The starting design was a 71-residue helical minibinder, set against the bacterial small ribosomal subunit protein uS8.

Target sequence: MDTIADMFSAIKNAISRRKDYVDVPSSKIKEAILELLKKEGYIRDWERLEGEGYKKGTQYTLRIHLKYLDSRKQESAIKGMVKVSKPGRRIYVPKHSMPYVQKGLGVAILSTDAGVLTDHQARKIGKGGEVIAYIW

Starting binder: GDDEEEEEELRIRLVRIMFRLKYYIEQGLYERYPALQAELKAARKKAKGELLKFVDHLEKKLREAMEEANQ

This is the structural model for those sequences.
């Protein structure tokens, strides 16, 4: 089961229903991705929810605050999301092929030896990486 | 099944097309745009749901890039 794909499905479903937020189970990789989505302007914010009786080391909930471009929630900041999945079907982009350009094309989320980065962040520090997802 | 595998291959192809489009724009490789457009047209024949939205996005951005190259 691909928990990143589950998060993306939850986000897409919540957007289609014009929700203000969606909750997903936490993980470090999800937090890293959500921070990039916030920084790139695809979501408004995210937060950890610690309920009554929270115990350190247990999985908690991440609340994802969705971003819409209009007050009637007709236009989401996220237009689409695809997850690159399956071992053996992964896309590796070497550092010399990593793009700088944005022009509203969207962002790749990459796993690099320097952490989870967008394609233009990876280009900035001269790192190649494996594509996790593409968001636009 | 076969449908899942075809969808995964199309997803990977579209992600690679997106990287190529960014690269072509960055490097000013305008002569490469028609070939990329043909690849997107072929991909559209197989695309459904979210992948069709991805094709729509890529075609729009390629069209915008082609218009800028003609200015």
């Amino acid at each position: 089961m691909d928990t990143i794909a589950d998060m993306f499905s939850a986000i897409k479903n919540a957007i289609s229903r014009r929700k203000d937020y969606v909750d997903v189970p936490s993980s470090k990789i999800k937090e890293a991705i959500l921070e990039l989505l916030k920084k790139e302007g695809y979501i408004r914010d995210w937060e950890r929810l610690e309920g009554e009786g929270y115990k350190k080391g247990t999985q908690y909930t991440l609340r994802i605050h969705l971003k819409y471009l209009d007050s009637r929630k007709q236009e989401s900041a996220i237009k689409g999301m695809v997850k690159v999945s399956k071992p053996g079907r992964r896309i590796y982009v070497p550092k010399h092929s990593m793009p700088y350009v944005q022009k509203g094309l969207g962002v790749a989320i990459l796993s690099t030896d320097a952490g989870v980065l967008t394609d233009h962040q990876a280009r900035k520090i001269g790192k190649g990486g494996e594509v996790i997802a593409y968001i636009w | 099944g076969d449908d899942e595998e075809e969808e995964e291959e199309l997803r990977i192809r579209l992600v690679r097309i997106m990287f190529r489009l960014k690269y072509y724009i960055e490097q000013g490789l305008y002569e490469r745009y028609p070939a990329l457009q043909a690849e997107l047209k072929a991909a559209r024949k197989k695309a459904k749901g979210e992948l069709l939205k991805f094709v729509d996005h890529l075609e729009k951005k390629l069209r915008e890039a082609m218009e800028e190259a003609n200015q």

Binder helix 1 lay across the target's strands and loops. Its E5 and E9 paired with target R89, its F19 nestled among target V93, P99, A108 and V131, and its K22 and E26 formed salt bridges with target D119 and R123. Helix 3 ran alongside, with F54 and H57 against target W136, while helix 2 stood clear. All structures and binding changes described here were computed, not observed in experiments.

## Trial 1: Along helix 1

According to the prediction, E5→W/I12→H/F19→L made the binder much worse at holding the target. The changes removed the acid facing target R89, altered the side chain against target I91, and put a smaller leucine where phenylalanine had filled a hydrophobic pocket. The variant could not be placed reliably, so its contacts offered no explanation. The starting design remained the running best.

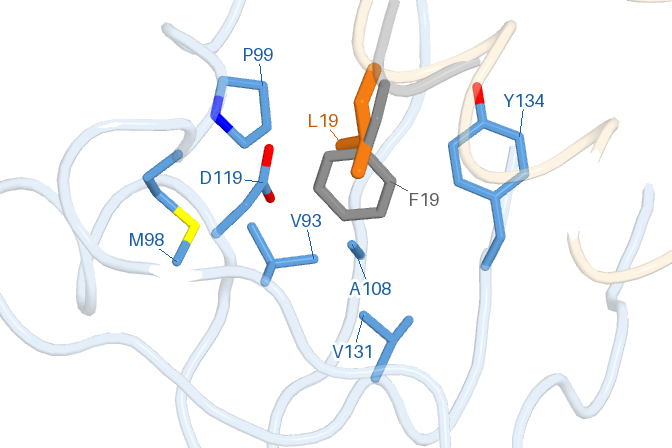
F19→L beside target V93, P99, A108 and V131, with the old side chain gray, the new one orange and target residues blue. In every panel, a dashed line is a polar contact in that particular model; the description keeps to bonds found in a majority of the models.

## Trial 2: The middle of helix 3

Introduced into the binder, F54→M/H57→F gave a predicted affinity that was improved. M54 kept the contacts with target V82 and W136. F57 gave up histidine's hydrogen bond to the backbone of target L105 but still lay against that leucine and W136. A nonpolar ring plausibly suited this greasy patch, although neither change was tested alone. Both were carried forward.

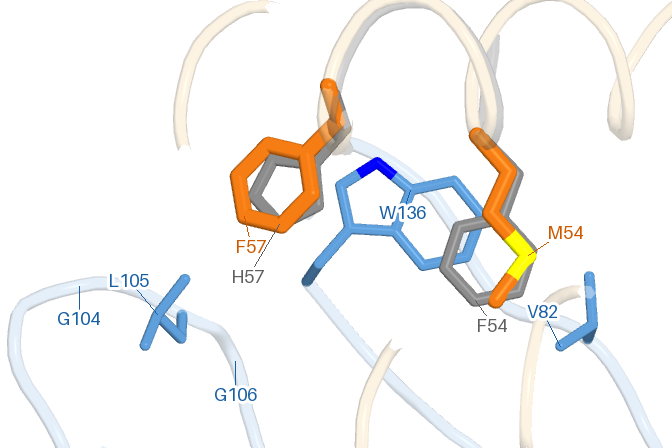
F54→M/H57→F with target V82, L105 and W136.

## Trial 3: Helices 1 and 2

Relative to the running best, M18→G/K41→A seemed, in the model, to strongly disfavor complex formation. Position 41 had no lasting target contact either way. Glycine only grazed target Y134, where methionine had rested, and binder F19 lost target P99 and V131 while binder K22 lost its hydrogen bond to Y134. M18 may have braced its neighbors, and glycine also tends to weaken helices. The pair was dropped.

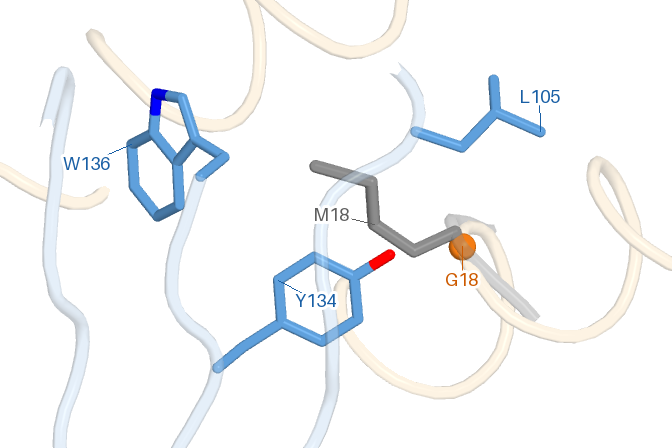
M18→G near target L105, Y134 and W136.

## Trial 4: Two acids and a ring

E8→K/E50→Q/F57→Y was predicted to make the binder far worse at holding the target. E8 had paired with target K86, and E50 with target K12. Lysine reversed one charge, glutamine erased the other, and tyrosine added a hydroxyl at the patch around target W136. The binder adopted another pose, in which none of the new residues kept a steady contact, and the variant was discarded.

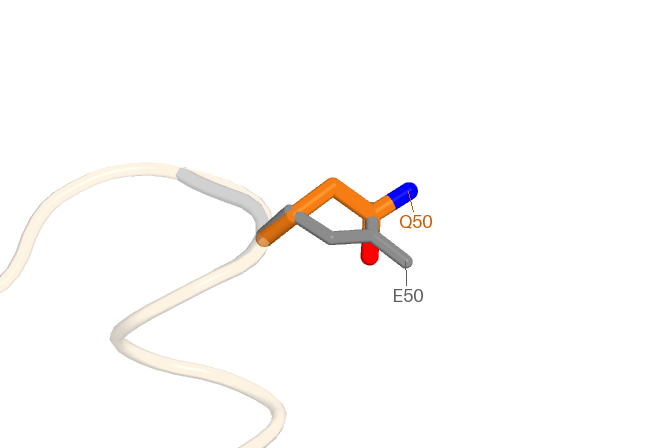
E50→Q with the old binder laid onto the new pose, and no target residue near enough to draw.

## Trial 5: One turn of helix 1

With M18→L/L21→M, the computed affinity was severely compromised. M18 had rested on target Y134, while L21 had only brushed target L105. The binder settled elsewhere, with neither replacement engaging the target. Both changes preserved hydrophobicity, so shape may have mattered, since leucine branches where methionine is slender and flexible. Neither was kept.

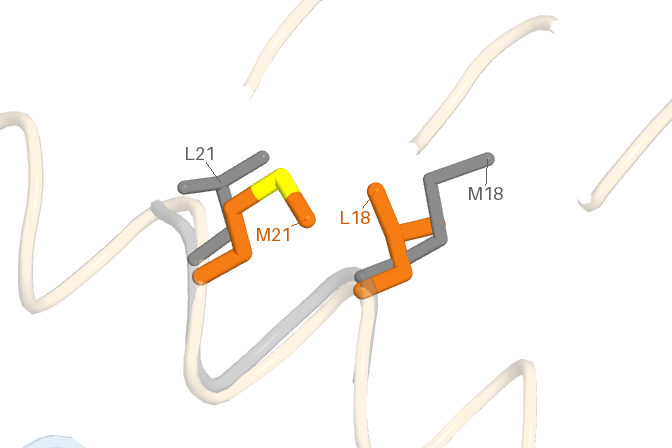
M18→L/L21→M with the old binder laid onto the new pose, and no target residue near enough to draw.

## Trial 6: Across helices 1 and 3

In the model, E8→K/Y23→F/L51→Y/K61→T weighed heavily against complex formation. Y23 and L51 had contributed little direct contact, but E8 had paired with target K86, and K61 had hydrogen-bonded to the backbone of target G104. Charge repulsion at position 8 and threonine's short reach were plausible costs, though no dependable pose emerged to check them. The running best stood.

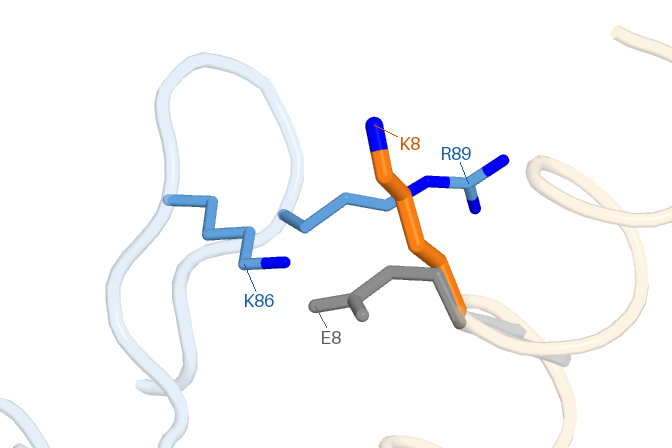
E8→K near target K86 and R89, with the variant laid onto the earlier design's pose.

## Trial 7: Positions 26 and 50

According to the prediction, E26→S/E50→P left the binder much less able to hold the target. E26 had hydrogen-bonded to the backbone of target Y100 and paired with target R123, whereas serine merely skimmed Y100. Proline lost the links from E50 to target K12 and the M81 backbone. Polar anchors on both helices thus went together, and the changes were set aside.

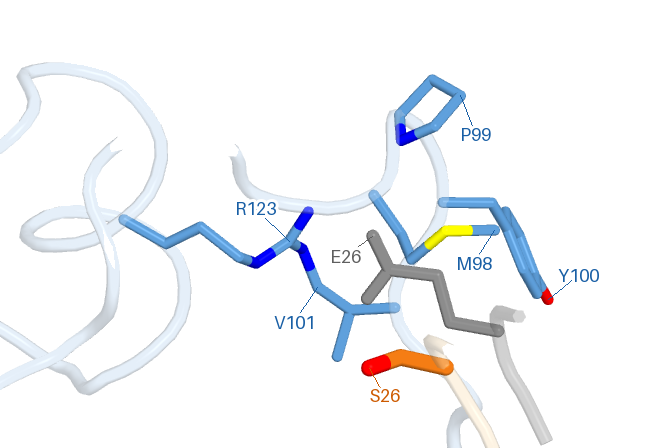
E26→S beside target Y100, V101 and R123.

## Trial 8: Three acids and a ring

Introducing E5→D/E8→I/F19→W/E50→S gave a sharply reduced predicted affinity. The salt bridges to target K86 and K12 disappeared, and the binder took a different pose, with W19 against target Y42, L69 and A77, away from the pocket F19 had occupied. The bulkier ring, the lost charges or both could have displaced it. Nothing was carried forward.

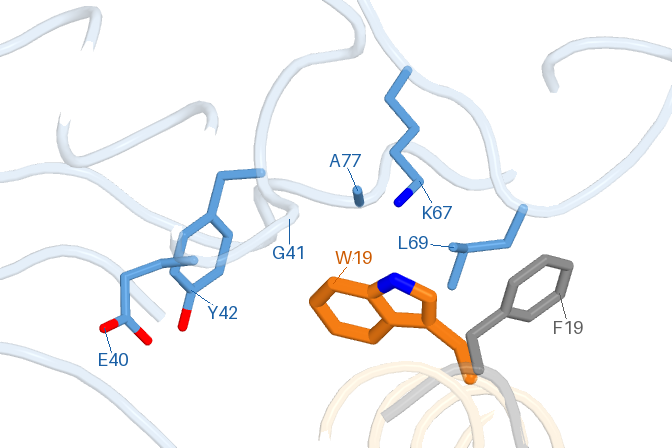
F19→W near target Y42, L69 and A77, with the old binder laid onto the new pose.

## Trial 9: Positions 8, 57 and 68

Relative to the running best, E8→D/F57→V/E68→Q was predicted to strongly disfavor complex formation. Aspartate kept the salt bridge to target K86 but lost glutamate's packing against K86 and R89. Valine reached target W136 but no longer L105, and glutamine lost the pairing with target K103. The shorter side chains probably covered too little surface. The set was dropped.

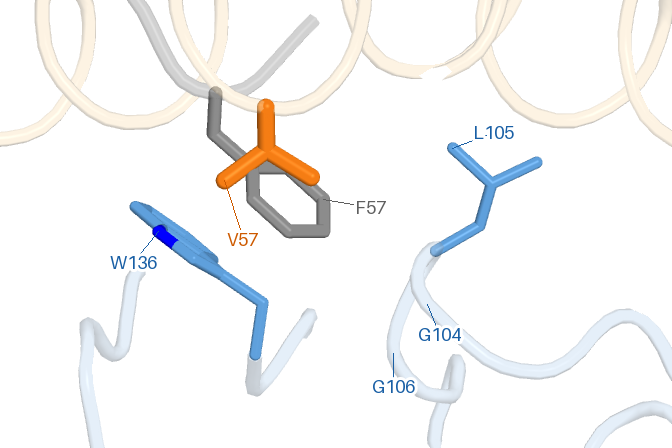
F57→V near target L105 and W136.

## Trial 10: Positions 12, 61 and 68

I12→D/K61→I/E68→Y made the modelled binder far worse at holding the target. D12 still met target I91 but lost R89, leaving a charge against a nonpolar side chain, which was probably costly. I61 stayed against target L105 but could not donate lysine's hydrogen bond to the G104 backbone, and Y68 lost target K103. The running best was unchanged.

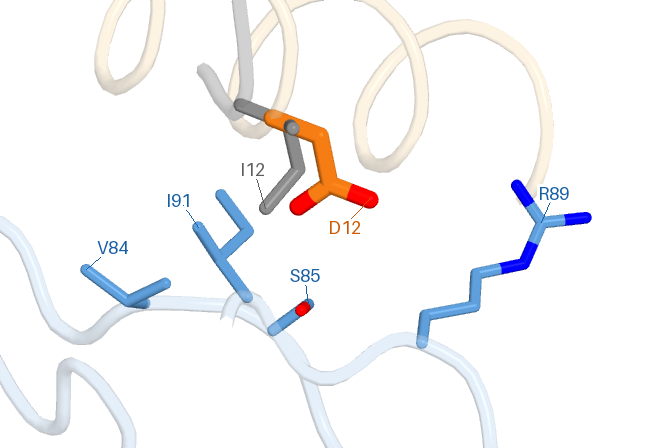
I12→D beside target V84, R89 and I91.

## Trial 11: Positions 18 and 21

Introduced together, M18→E/L21→I gave a predicted affinity that was badly compromised. Glutamate put a charge where methionine had lain on the ring of target Y134, and isoleucine brought β-branching into the helix near target L105. Stripping water from that charge could have been expensive, but the variant's placement was too uncertain to tell. Neither change was retained.

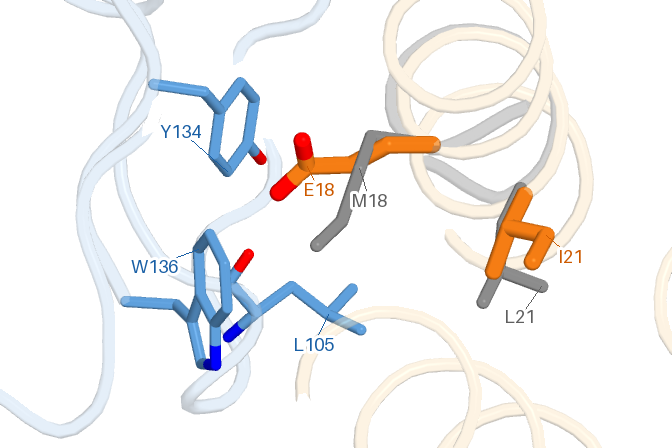
M18→E/L21→I near target L105, Y134 and W136, with the variant laid onto the earlier design's pose.

## Trial 12: Positions 16, 26 and 53

Compared with the running best, R16→D/E26→S/K53→P appeared in the model to greatly hinder complex formation. The pose shifted: D16 lost arginine's contact with target I91, and S26 left the loop around target Y100, only brushing target E75. Proline, which lacks a backbone hydrogen-bond donor, may also have distorted helix 3. The variant was discarded.

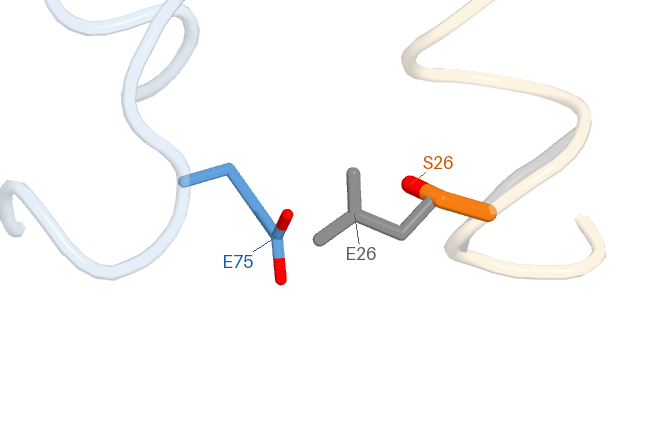
E26→S near target E75, with the old binder laid onto the new pose.

## Trial 13: Positions 12, 23 and 26

According to the prediction, I12→H/Y23→R/E26→D made the binder better at holding the target. H12 preserved the contacts with target R89 and I91, suggesting that histidine alone had not sunk trial 1. R23 reached target S97, where tyrosine had made no lasting contact. D26 gave up the salt bridge to target R123 but hydrogen-bonded to the backbone of both Y100 and V101, a fit that may have favored the shorter acid. The changes entered the running best together, their separate shares unknown.

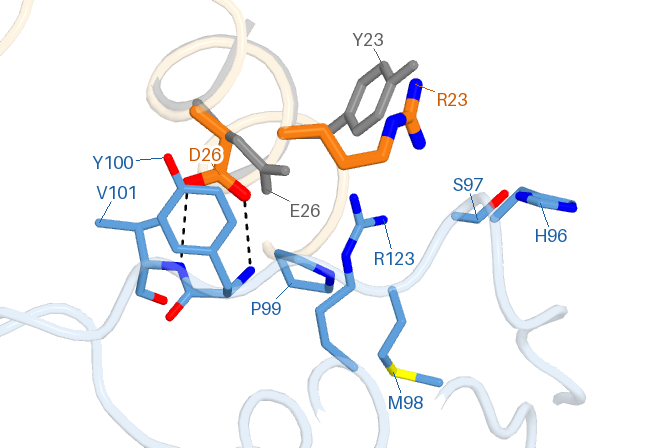
Y23→R/E26→D beside target S97, Y100, V101 and R123.

## Trial 14: Positions 18 and 26

Introduced into the binder, M18→A/D26→S lowered the predicted affinity. Alanine still touched target Y134, though with less surface to offer. Serine stayed against target V101 but lost aspartate's hydrogen bonds to the loop backbone. New contacts from binder R11 to target V82, K83 and V84 apparently did not compensate, and the pair was dropped.

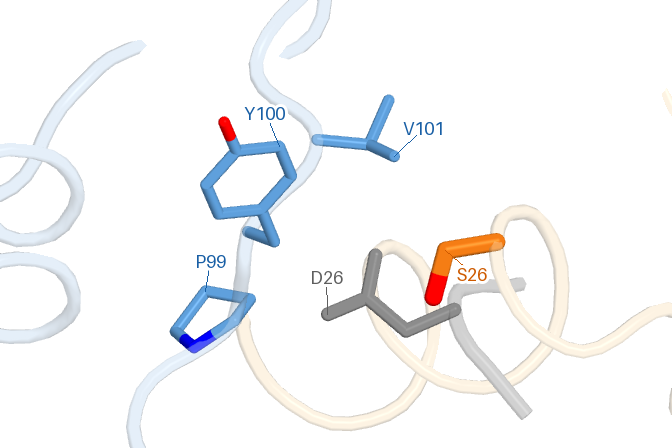
D26→S beside target P99, Y100 and V101.

## Trial 15: From helix 1 to helix 2

Relative to the running best, D3→E/R11→K/L29→K/A35→G seemed, by computation, to favor complex formation. R11 had only grazed target K83 and V84, whereas K11 hydrogen-bonded to the K83 backbone. Binder R23 also gained a bond to the backbone of target S97, and binder I25 met target L105. Positions 3, 29 and 35 stayed off the interface, making lysine 11 the likeliest contributor, though it was not isolated. All were carried forward.

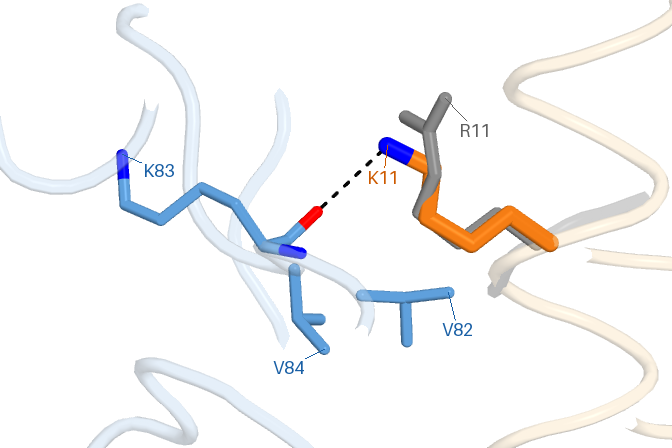
R11→K beside target V82, K83 and V84.

## Trial 16: Both contacting helices

K11→I/D26→S/M54→I/K61→R was predicted to make the binder worse at holding the target. I54 kept target Y134 and W136, and R61 kept the bond to the target G104 backbone. However, I11 exchanged its backbone hydrogen bond for nonpolar contact with target V84, and S26 traded the bonds to the target Y100 and V101 backbone for one to Q102. Those exchanges were the more apparent costs, and the running best stood.

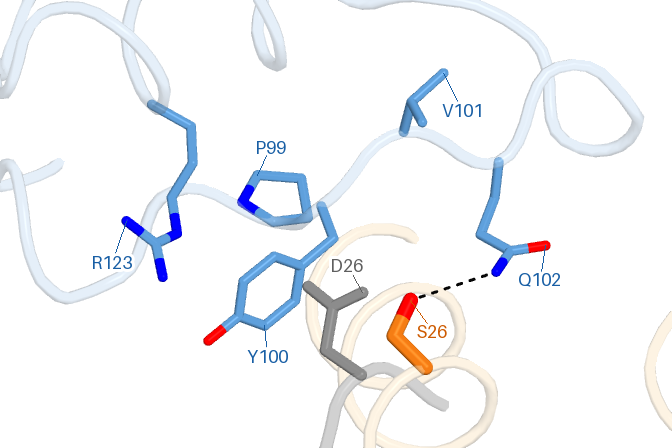
D26→S beside target Y100, V101 and Q102.

## Trial 17: Positions 8, 16 and 61

With E8→R/R16→N/K61→E, the expected affinity fell steeply. Arginine placed a positive charge where E8 had faced target K86 and R89. Asparagine shortened the side chain that had lain on target I91, and glutamate could not donate a hydrogen bond to the target G104 backbone. No trustworthy pose was found, so these explanations remained conjecture. The changes were not kept.

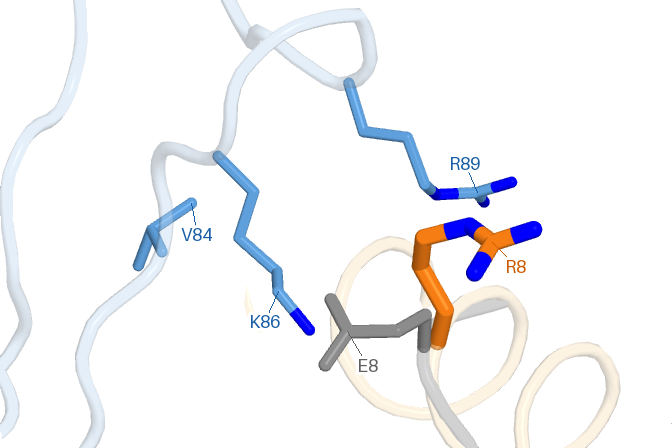
E8→R near target K86 and R89, with the variant laid onto the earlier design's pose.

## Trial 18: The first turns of helix 1

Relative to the running best, E5→R/E8→M/K11→G/F19→W strongly disfavored complex formation in the model. The salt bridges from positions 5 and 8 to target R89 and K86 vanished, as did the bond from position 11 to the target K83 backbone. Tryptophan stayed in the pocket this time, touching target I91, V93, A108 and V131 but not P99. The lost polar contacts could therefore have mattered as much as ring size. The variant was discarded.

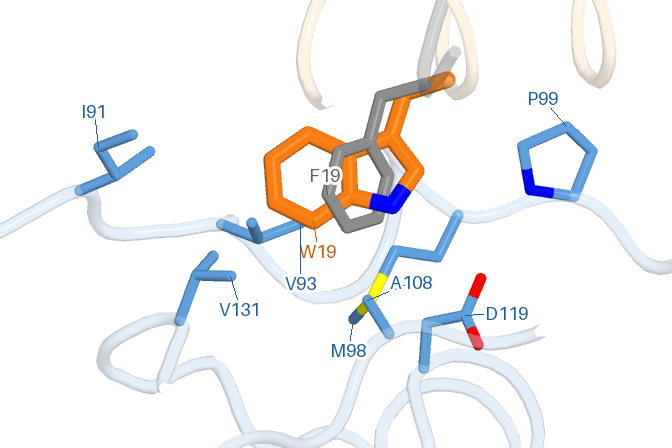
F19→W among target I91, V93, P99, A108 and V131.

## What the target wants

The best design came from trial 15 and combined D3→E/R11→K/I12→H/Y23→R/E26→D/L29→K/A35→G/F54→M/H57→F. It was predicted to bind far better than the starting design, with a confidently modelled interface.

Final binder: GDEEEEEEELKHRLVRIMFRLKRYIDQGKYERYPGLQAELKAARKKAKGELLKMVDFLEKKLREAMEEANQ

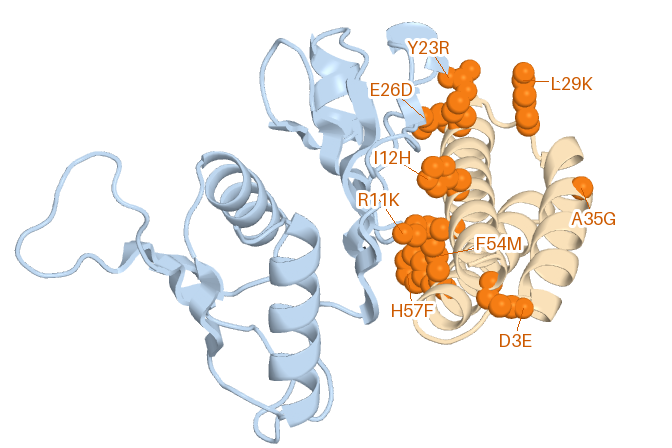
The final complex, with the target pale blue, the binder pale orange and side chains that differ from the start as orange spheres.

The predictions favored a nonpolar center on the binder: phenylalanine 19 in the pocket of target V93, P99, A108 and V131, methionine 18 on target Y134, and methionine 54 and phenylalanine 57 against target W136. Every variant that replaced M18, F19 or F57 was predicted to bind worse, although each carried other changes too. Against target I91, binder V15 and R16 supplied packing, and position 12 accepted isoleucine or histidine.

Around that center, the predictions favored glutamates at binder positions 5, 8 and 50, facing target R89, K86 and K12, and lysine 22, never varied, opposite target D119. They also favored side chains able to bond to exposed target backbone: binder K11 to K83, R23 to H96 and S97, D26 to Y100 and V101, and K61 to G104.

The modelled results argued against reversing or removing those acids, putting an acid at binder position 12 or 18, shortening the side chain at 57, using serine at 26, and introducing proline into helix 3.